Scientist: The target is a bacterial cupin domain-containing protein: MISGPDGQAVFFRAAERFEVPPHAHGAQWGIVVTGMLHLTIDGEPATYEPGETYDIPGGAEHTAILEAGTCVIDVFEDPDRYSAK

The starting binder is an antibody Fv, its heavy chain (HC) and light chain (LC) each numbered sequentially: VH: QVQLVQSGAEVKKPGSSVKVSCKASGGLYLTDDIGWVRQAPGQGLEWVGSVFTFGDITNYARKFQGRVTITADKSSNIAYMELTSLRFEDTAVYYCARFNTGLYAEGEEEDEDDIGVWGQGTTVTVSS VL: QSALTQPPSASGSPGQSVTISCTGTYNLIGNYNYVSWYQQHAGKVPKLMIFEVSKRPSGVPDRFSGSKSGNTASLTVSGLQAEDEADYYCSSYDTNIGHTVFGGGTKLTVL

Modelled complex:
């Protein structure tokens, strides 16, 4: 994890297919490193493969499905969204 | 070792509220699902609700919706469960526990010993 | 009724093997590997014995094993010992409703 005054970058890995229920927060950008991400933003679905980026506007309701073995790097506008380990 | 340490026993009157704390000594993980499970005397485990720290997503068992609020304070590494409008049947031991979701942040899977840690329990007794 | 069904009791003699079942749905067990098993001795906190269907946390003896077939997960306790007498609960994460589900528990008696 990398945190600064302007945002936070986190590496996530899904060991199994993982579904994130509908939610909203501050702006988020990300990139798929491995696997596949199915992202629905404001009801509009899209699928992202390794090397593809996604941009979730602040306040937009979204859901996500990470297929098993998927790794992503997510960048959050809120620098304290998650605590460092 | 990561530990979950809960606040002390409570004796409450019907209609009142209780707020139980659960401190994670090793800190809250990015992808923690901190759940609250209760066990009435002589009964099985009953899931009350949880907070999933990725996105601060809360879920409550339908039986408790409208009466329970679960939060996590990332700055203090304390999760809370507040149960309102207490009834006699709410008498139970309330546990917090870290549940496995299969989603990991950097370094979390190396700490497998932290998966499935339960707090020591908080006895809540509702009596008049 | 729980979405995860366990037998209310199981028994075995010292040195034997016993298997406790936990039956759910395709979306709860068959399609995902979220099943966990907890041991609870009377008056004690539950202890995680198995996670992700078959993984043992550090300190859990290898005579405790987990598996699944179809929509049924199983906990097998081999070389049964008196201290294994306890209540055993399965759990899984239900991705459709976003929370953890527990089975009703199985009381294991060592004869």

Where do they meet?

Colleague: All structures and binding effects here are computed, not measured. HC CDR-H3 runs along target F11 to A15, pairing backbone with backbone. HC side chains cover a hydrophobic patch around target F12, F18 and V20, while LC CDR-L1 meets the loop bearing target E16 and R17.

Scientist: What is the expected outcome of HC E109->W with LC H99->R?

Colleague: Binding likely improves, so this candidate becomes the parent sequence. HC E109, in CDR-H3, gives up a salt bridge with target R13, and neither the tryptophan nor either residue at LC 99 in CDR-L3 holds a steady contact. The contacts don't explain the gain, and neither edit can be credited alone.

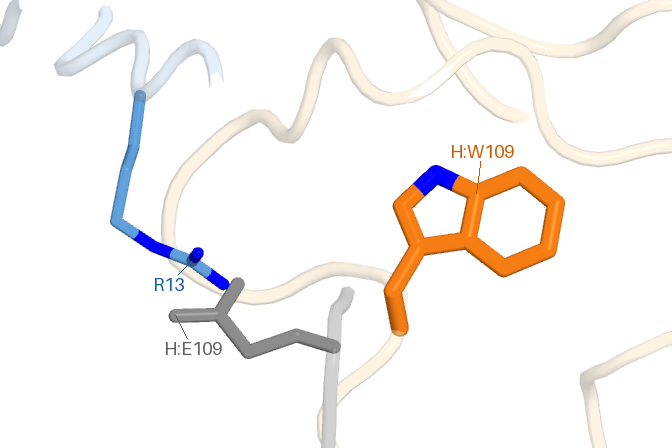
HC E109->W near target R13, with the old side chain gray, the new one orange and target residues blue. Here and below, any dashes link polar atoms that lie close in one sampled model; the text goes by what most predictions agree on, which may be fewer bonds.

Scientist: Does HC D33->W weaken or strengthen binding?

Colleague: It is predicted to weaken it. This CDR-H1 aspartate has no lasting target contact, and with tryptophan the complex cannot be placed reliably. The large ring may crowd neighboring loops.

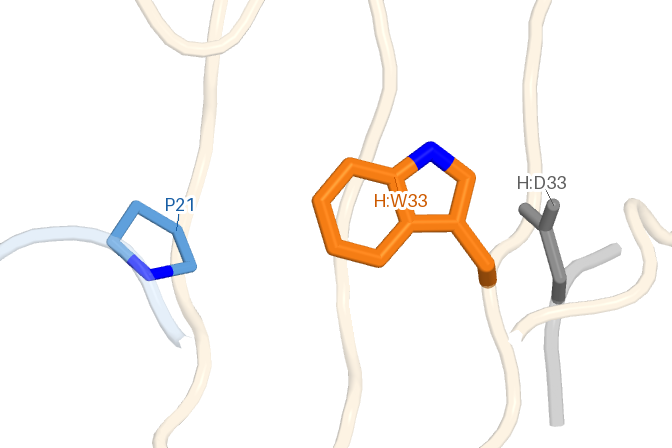
HC D33->W near target P21.

Scientist: Is HC F52->E predicted to be the better binder?

Colleague: No, predicted far worse. The CDR-H2 phenylalanine rests against target F18, and the glutamate candidate has no dependable pose. Losing an aromatic partner for that ring is a plausible cause.

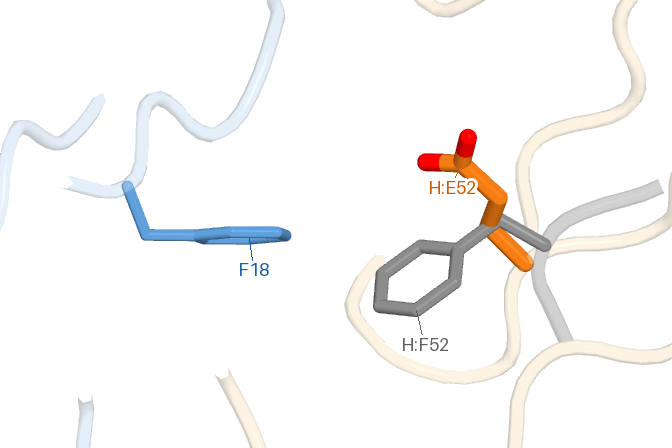
HC F52->E beside target F18.

Scientist: Does HC E108->M give a better binder than the parent sequence?

Colleague: No, a poorer one in the predictions, with an uncertain pose. This CDR-H3 glutamate only grazes target M1, so direct contacts leave the loss unexplained.

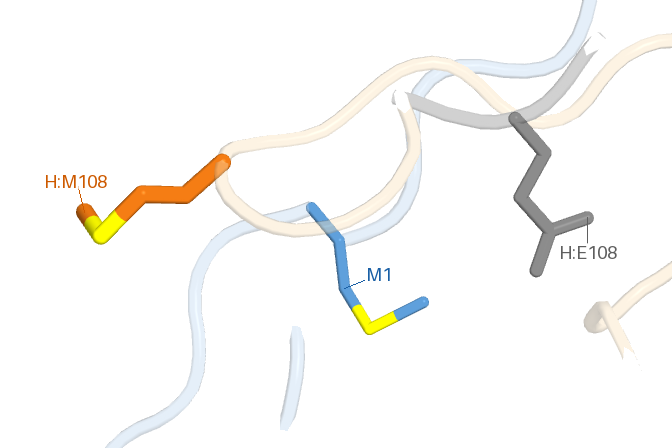
HC E108->M near target M1, overlaid on the parent sequence's pose.

Scientist: Is HC E106->D with LC Y34->F better, worse or the same?

Colleague: About the same, as modelled, so neither is kept. The shorter CDR-H3 acid retains its packing and backbone pairing with target F11 and adds a hydrogen bond to the target M1 backbone. In CDR-L1, phenylalanine still touches target E16 but, lacking the hydroxyl, loses the bond to the target R17 backbone. These changes may offset each other.

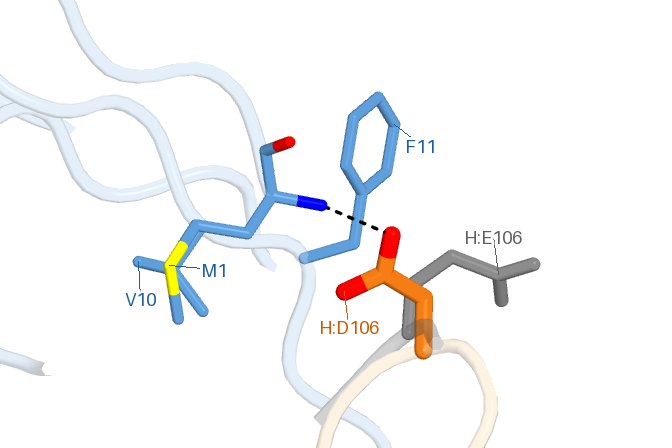
HC E106->D beside target M1, V10 and F11.

Scientist: How do HC G102->I and HC Y104->L together affect recognition?

Colleague: Predicted recognition suffers badly, and no reliable pose emerges. In the parent sequence these CDR-H3 residues bond backbone to backbone with target A15 and R13 respectively, and the tyrosine lies against both. Either edit could disturb that pairing.

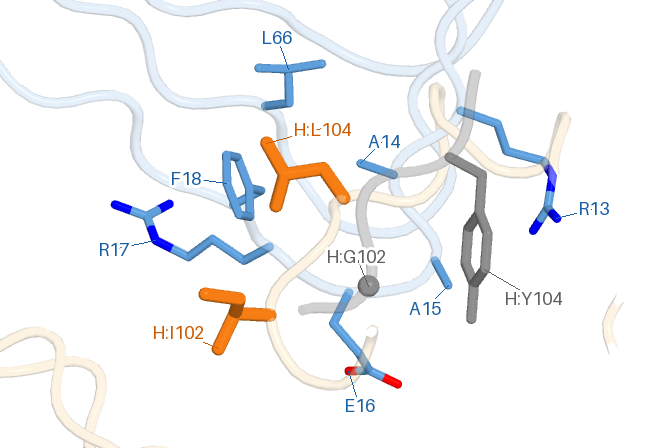
HC G102->I and HC Y104->L along target R13 to F18, overlaid on the parent sequence's pose.

Scientist: What should we expect from HC F52->V with LC N33->Y?

Colleague: Binding is likely much impaired, with the pose unresolved. Valine is hydrophobic but may be too short to replace the ring against target F18, and tyrosine removes the CDR-L1 asparagine that hydrogen-bonds to target E16. The blame can't be divided.

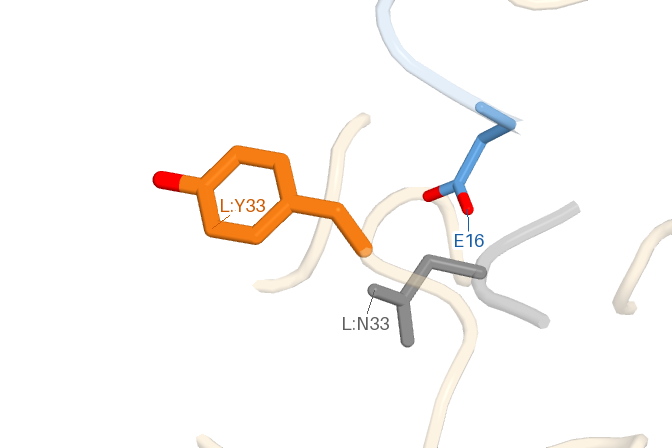
LC N33->Y beside target E16.

Scientist: Does HC L103->E strengthen or weaken binding?

Colleague: It weakens predicted binding greatly, leaving no trustworthy pose. This CDR-H3 leucine nestles among target F12, A14 and F18, where a carboxylate would presumably shed water without finding a charged partner.

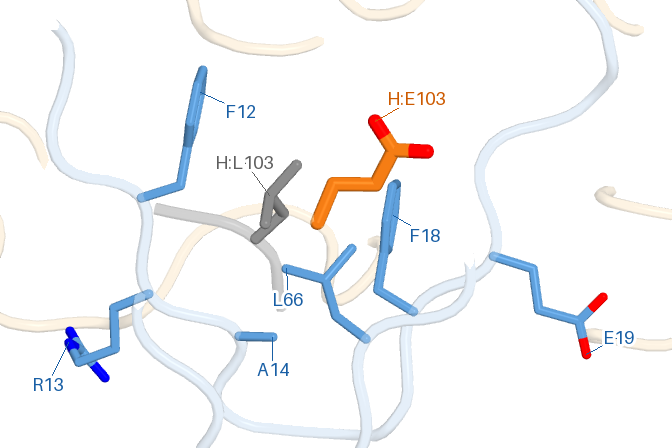
HC L103->E among target F12, A14 and F18, overlaid on the parent sequence's pose.

Scientist: Is LC Y32->R predicted to bind better?

Colleague: Yes, predicted better, and it is carried forward. The CDR-L1 tyrosine leans on target R17, whereas arginine only brushes target E16, R17 and F18. Elsewhere, HC framework K74 gains contact with target R81, while HC contacts with target A14, A15 and F76 drop away. A positive charge near target E16 may help, though these contacts don't establish that.

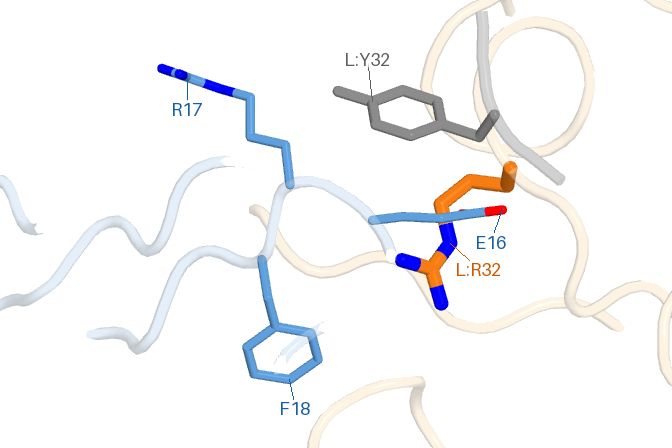
LC Y32->R near target E16, R17 and F18.

Scientist: Does HC G55->L with HC N100->R make a better binder?

Colleague: Yes, by prediction, and both join the parent sequence. In CDR-H2, leucine settles against target H23, which glycine hardly reaches and HC I57 now releases. Neither residue at HC 100 in CDR-H3 engages the target steadily. The HC contacts with target A14 and A15 also return. The leucine's packing is suggestive, but this pair doesn't isolate it.

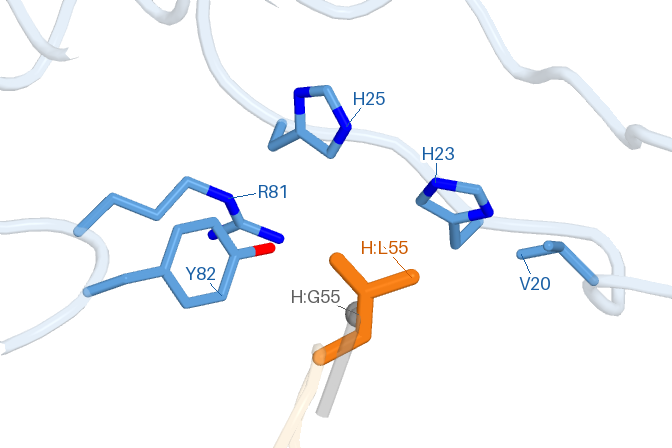
HC G55->L near target V20, H23 and Y82.

Scientist: Is HC T53->L better, worse or the same?

Colleague: Worse, as computed. The CDR-H2 threonine has no stable contact, and leucine merely skims target Y82. Despite some new packing nearby, HC L103 loses target F12 and LC Y93 loses target F18, suggesting that the extra bulk shifts the fit over the hydrophobic patch.

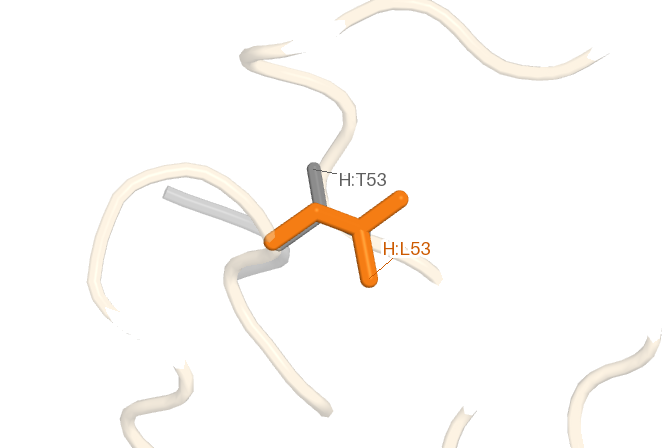
HC T53->L, with no target residue close enough to be drawn.

Scientist: What does the reversion HC L55->G do to recognition?

Colleague: Modelled recognition suffers, so leucine stays. Glycine gives up the packing against target H23, and other HC contacts with target A15 and K85 fade. Because HC R100 is still present, this supports a contribution from the leucine itself.

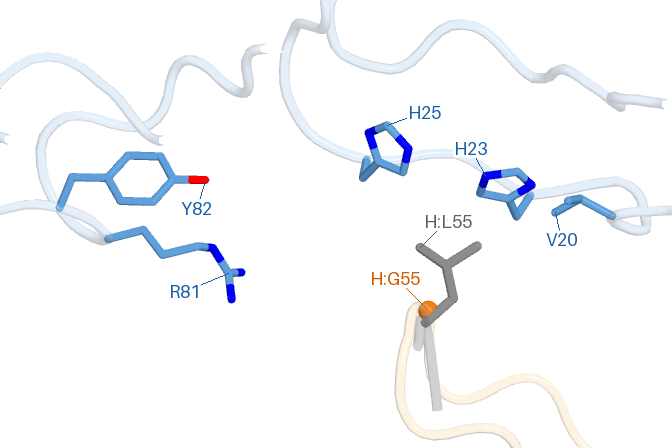
HC L55->G near target V20, H23 and Y82.

Scientist: What is the expected outcome of HC T101->Y?

Colleague: Likely severely impaired. The CDR-H3 threonine touches target F18, but tyrosine finds no steady partner. LC R32 also loses a salt bridge it has by now formed with target E16. The space beside target F18 seems to suit a compact residue.

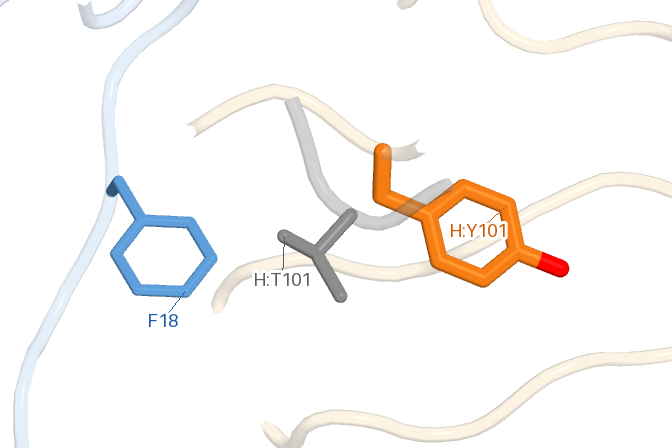
HC T101->Y beside target F18.

Scientist: Does LC Y34->L weaken or strengthen binding?

Colleague: It strengthens predicted binding and is kept. Tyrosine here touches target A15 and E16, with a backbone hydrogen bond to the latter; leucine keeps only the packing against target E16. HC A105 gains contact with target F12, while HC salt bridges to target R13 and K85 disappear. A smaller side chain may let CDR-H3 seat better, but that is tentative.

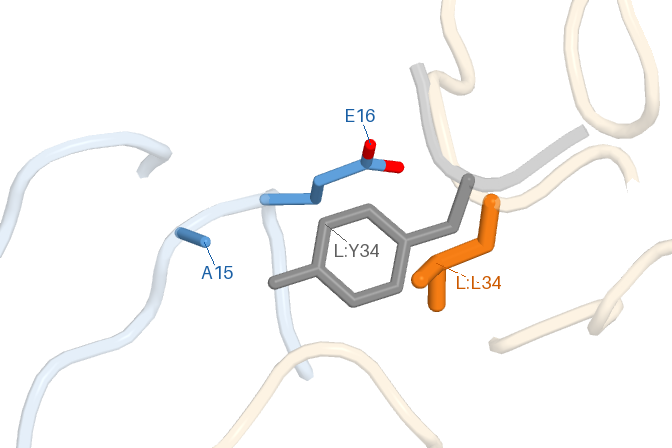
LC Y34->L beside target A15 and E16.

Scientist: Is HC Y104->G predicted to be the better binder?

Colleague: No, predicted far worse. The backbone bond to target R13 survives, but the ring's packing against target R13 and A15 goes, as does HC T101's contact with target F18. Backbone pairing alone appears insufficient.

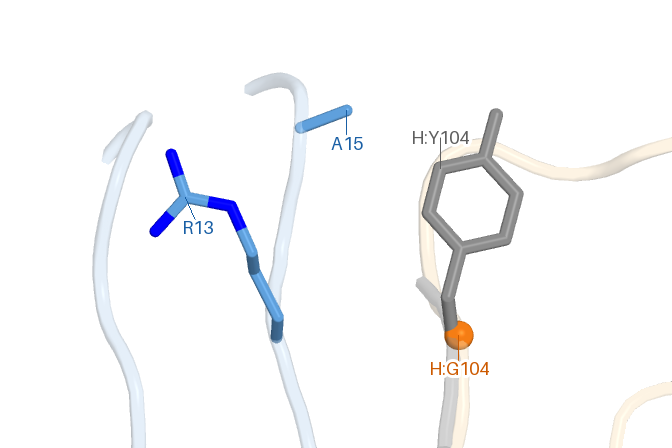
HC Y104->G beside target R13 and A15.

Scientist: Does HC G102->D improve on the parent sequence?

Colleague: No, it is a much poorer binder in the model. Aspartate keeps the backbone bond to target A15 but presses against target E16, acid against acid. LC R32 loses its salt bridge there, and HC packing on target A15 and F18 slips. Since the isoleucine-containing candidate also fares badly, room may matter as well as charge.

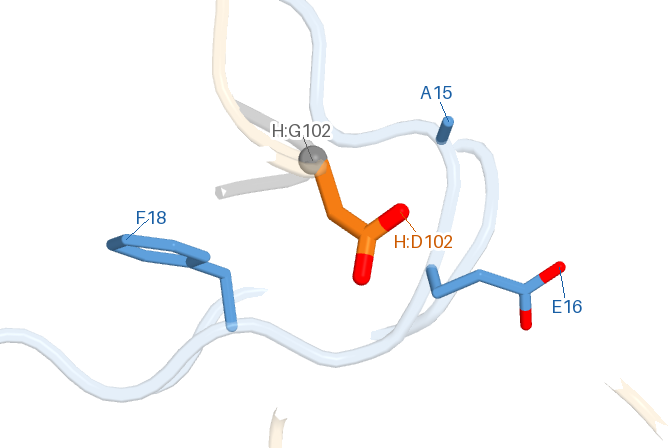
HC G102->D near target A15, E16 and F18.

Scientist: Is HC Y104->I better, worse or the same?

Colleague: Predicted worse, though by less than glycine. Isoleucine preserves the backbone bond to target R13 without reproducing the packing against target R13 and A15, and LC R32 loosens its hold on target E16 and R17. A broad, flat ring probably covers this surface better than a branched chain.

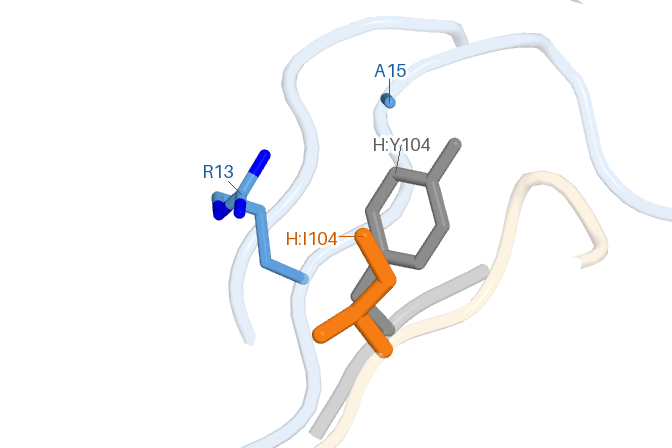
HC Y104->I beside target R13 and A15.

Scientist: Which design comes out best overall?

Colleague: The one carrying HC G55->L, N100->R and E109->W, with LC Y32->R, Y34->L and H99->R: VH: QVQLVQSGAEVKKPGSSVKVSCKASGGLYLTDDIGWVRQAPGQGLEWVGSVFTFLDITNYARKFQGRVTITADKSSNIAYMELTSLRFEDTAVYYCARFRTGLYAEGEWEDEDDIGVWGQGTTVTVSS VL: QSALTQPPSASGSPGQSVTISCTGTYNLIGNRNLVSWYQQHAGKVPKLMIFEVSKRPSGVPDRFSGSKSGNTASLTVSGLQAEDEADYYCSSYDTNIGRTVFGGGTKLTVL

It is predicted to bind far better than the starting design, and its modelled interface is confident.

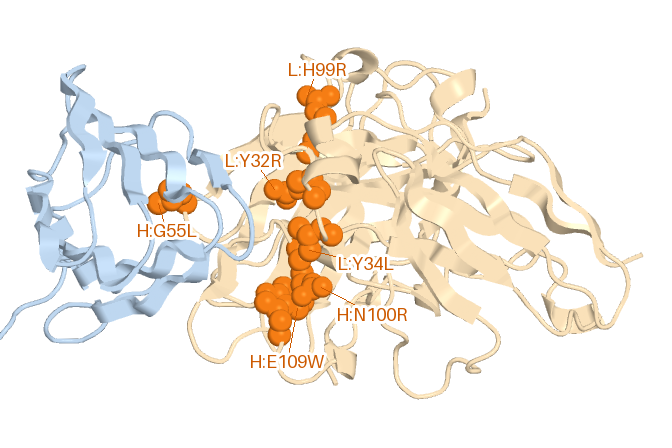
The final complex, target pale blue and binder pale orange, with side chains that differ from the start as orange spheres.

Scientist: So what does this target want from a binder?

Colleague: The predictions favor a CDR-H3 paired with the backbone of target F11, R13 and A15, with a compact threonine at HC 101, glycine at HC 102, leucine at HC 103 and an aromatic ring at HC 104. They favor phenylalanine at HC 52 against target F18, leucine at HC 55 against target H23, and arginine at LC 32 and leucine at LC 34 around target E16.

They disfavor acids against the hydrophobic patch or at HC 102, added bulk at HC 33, 53 or 101, methionine in place of HC E108, and stripping the ring from HC 52 or 104.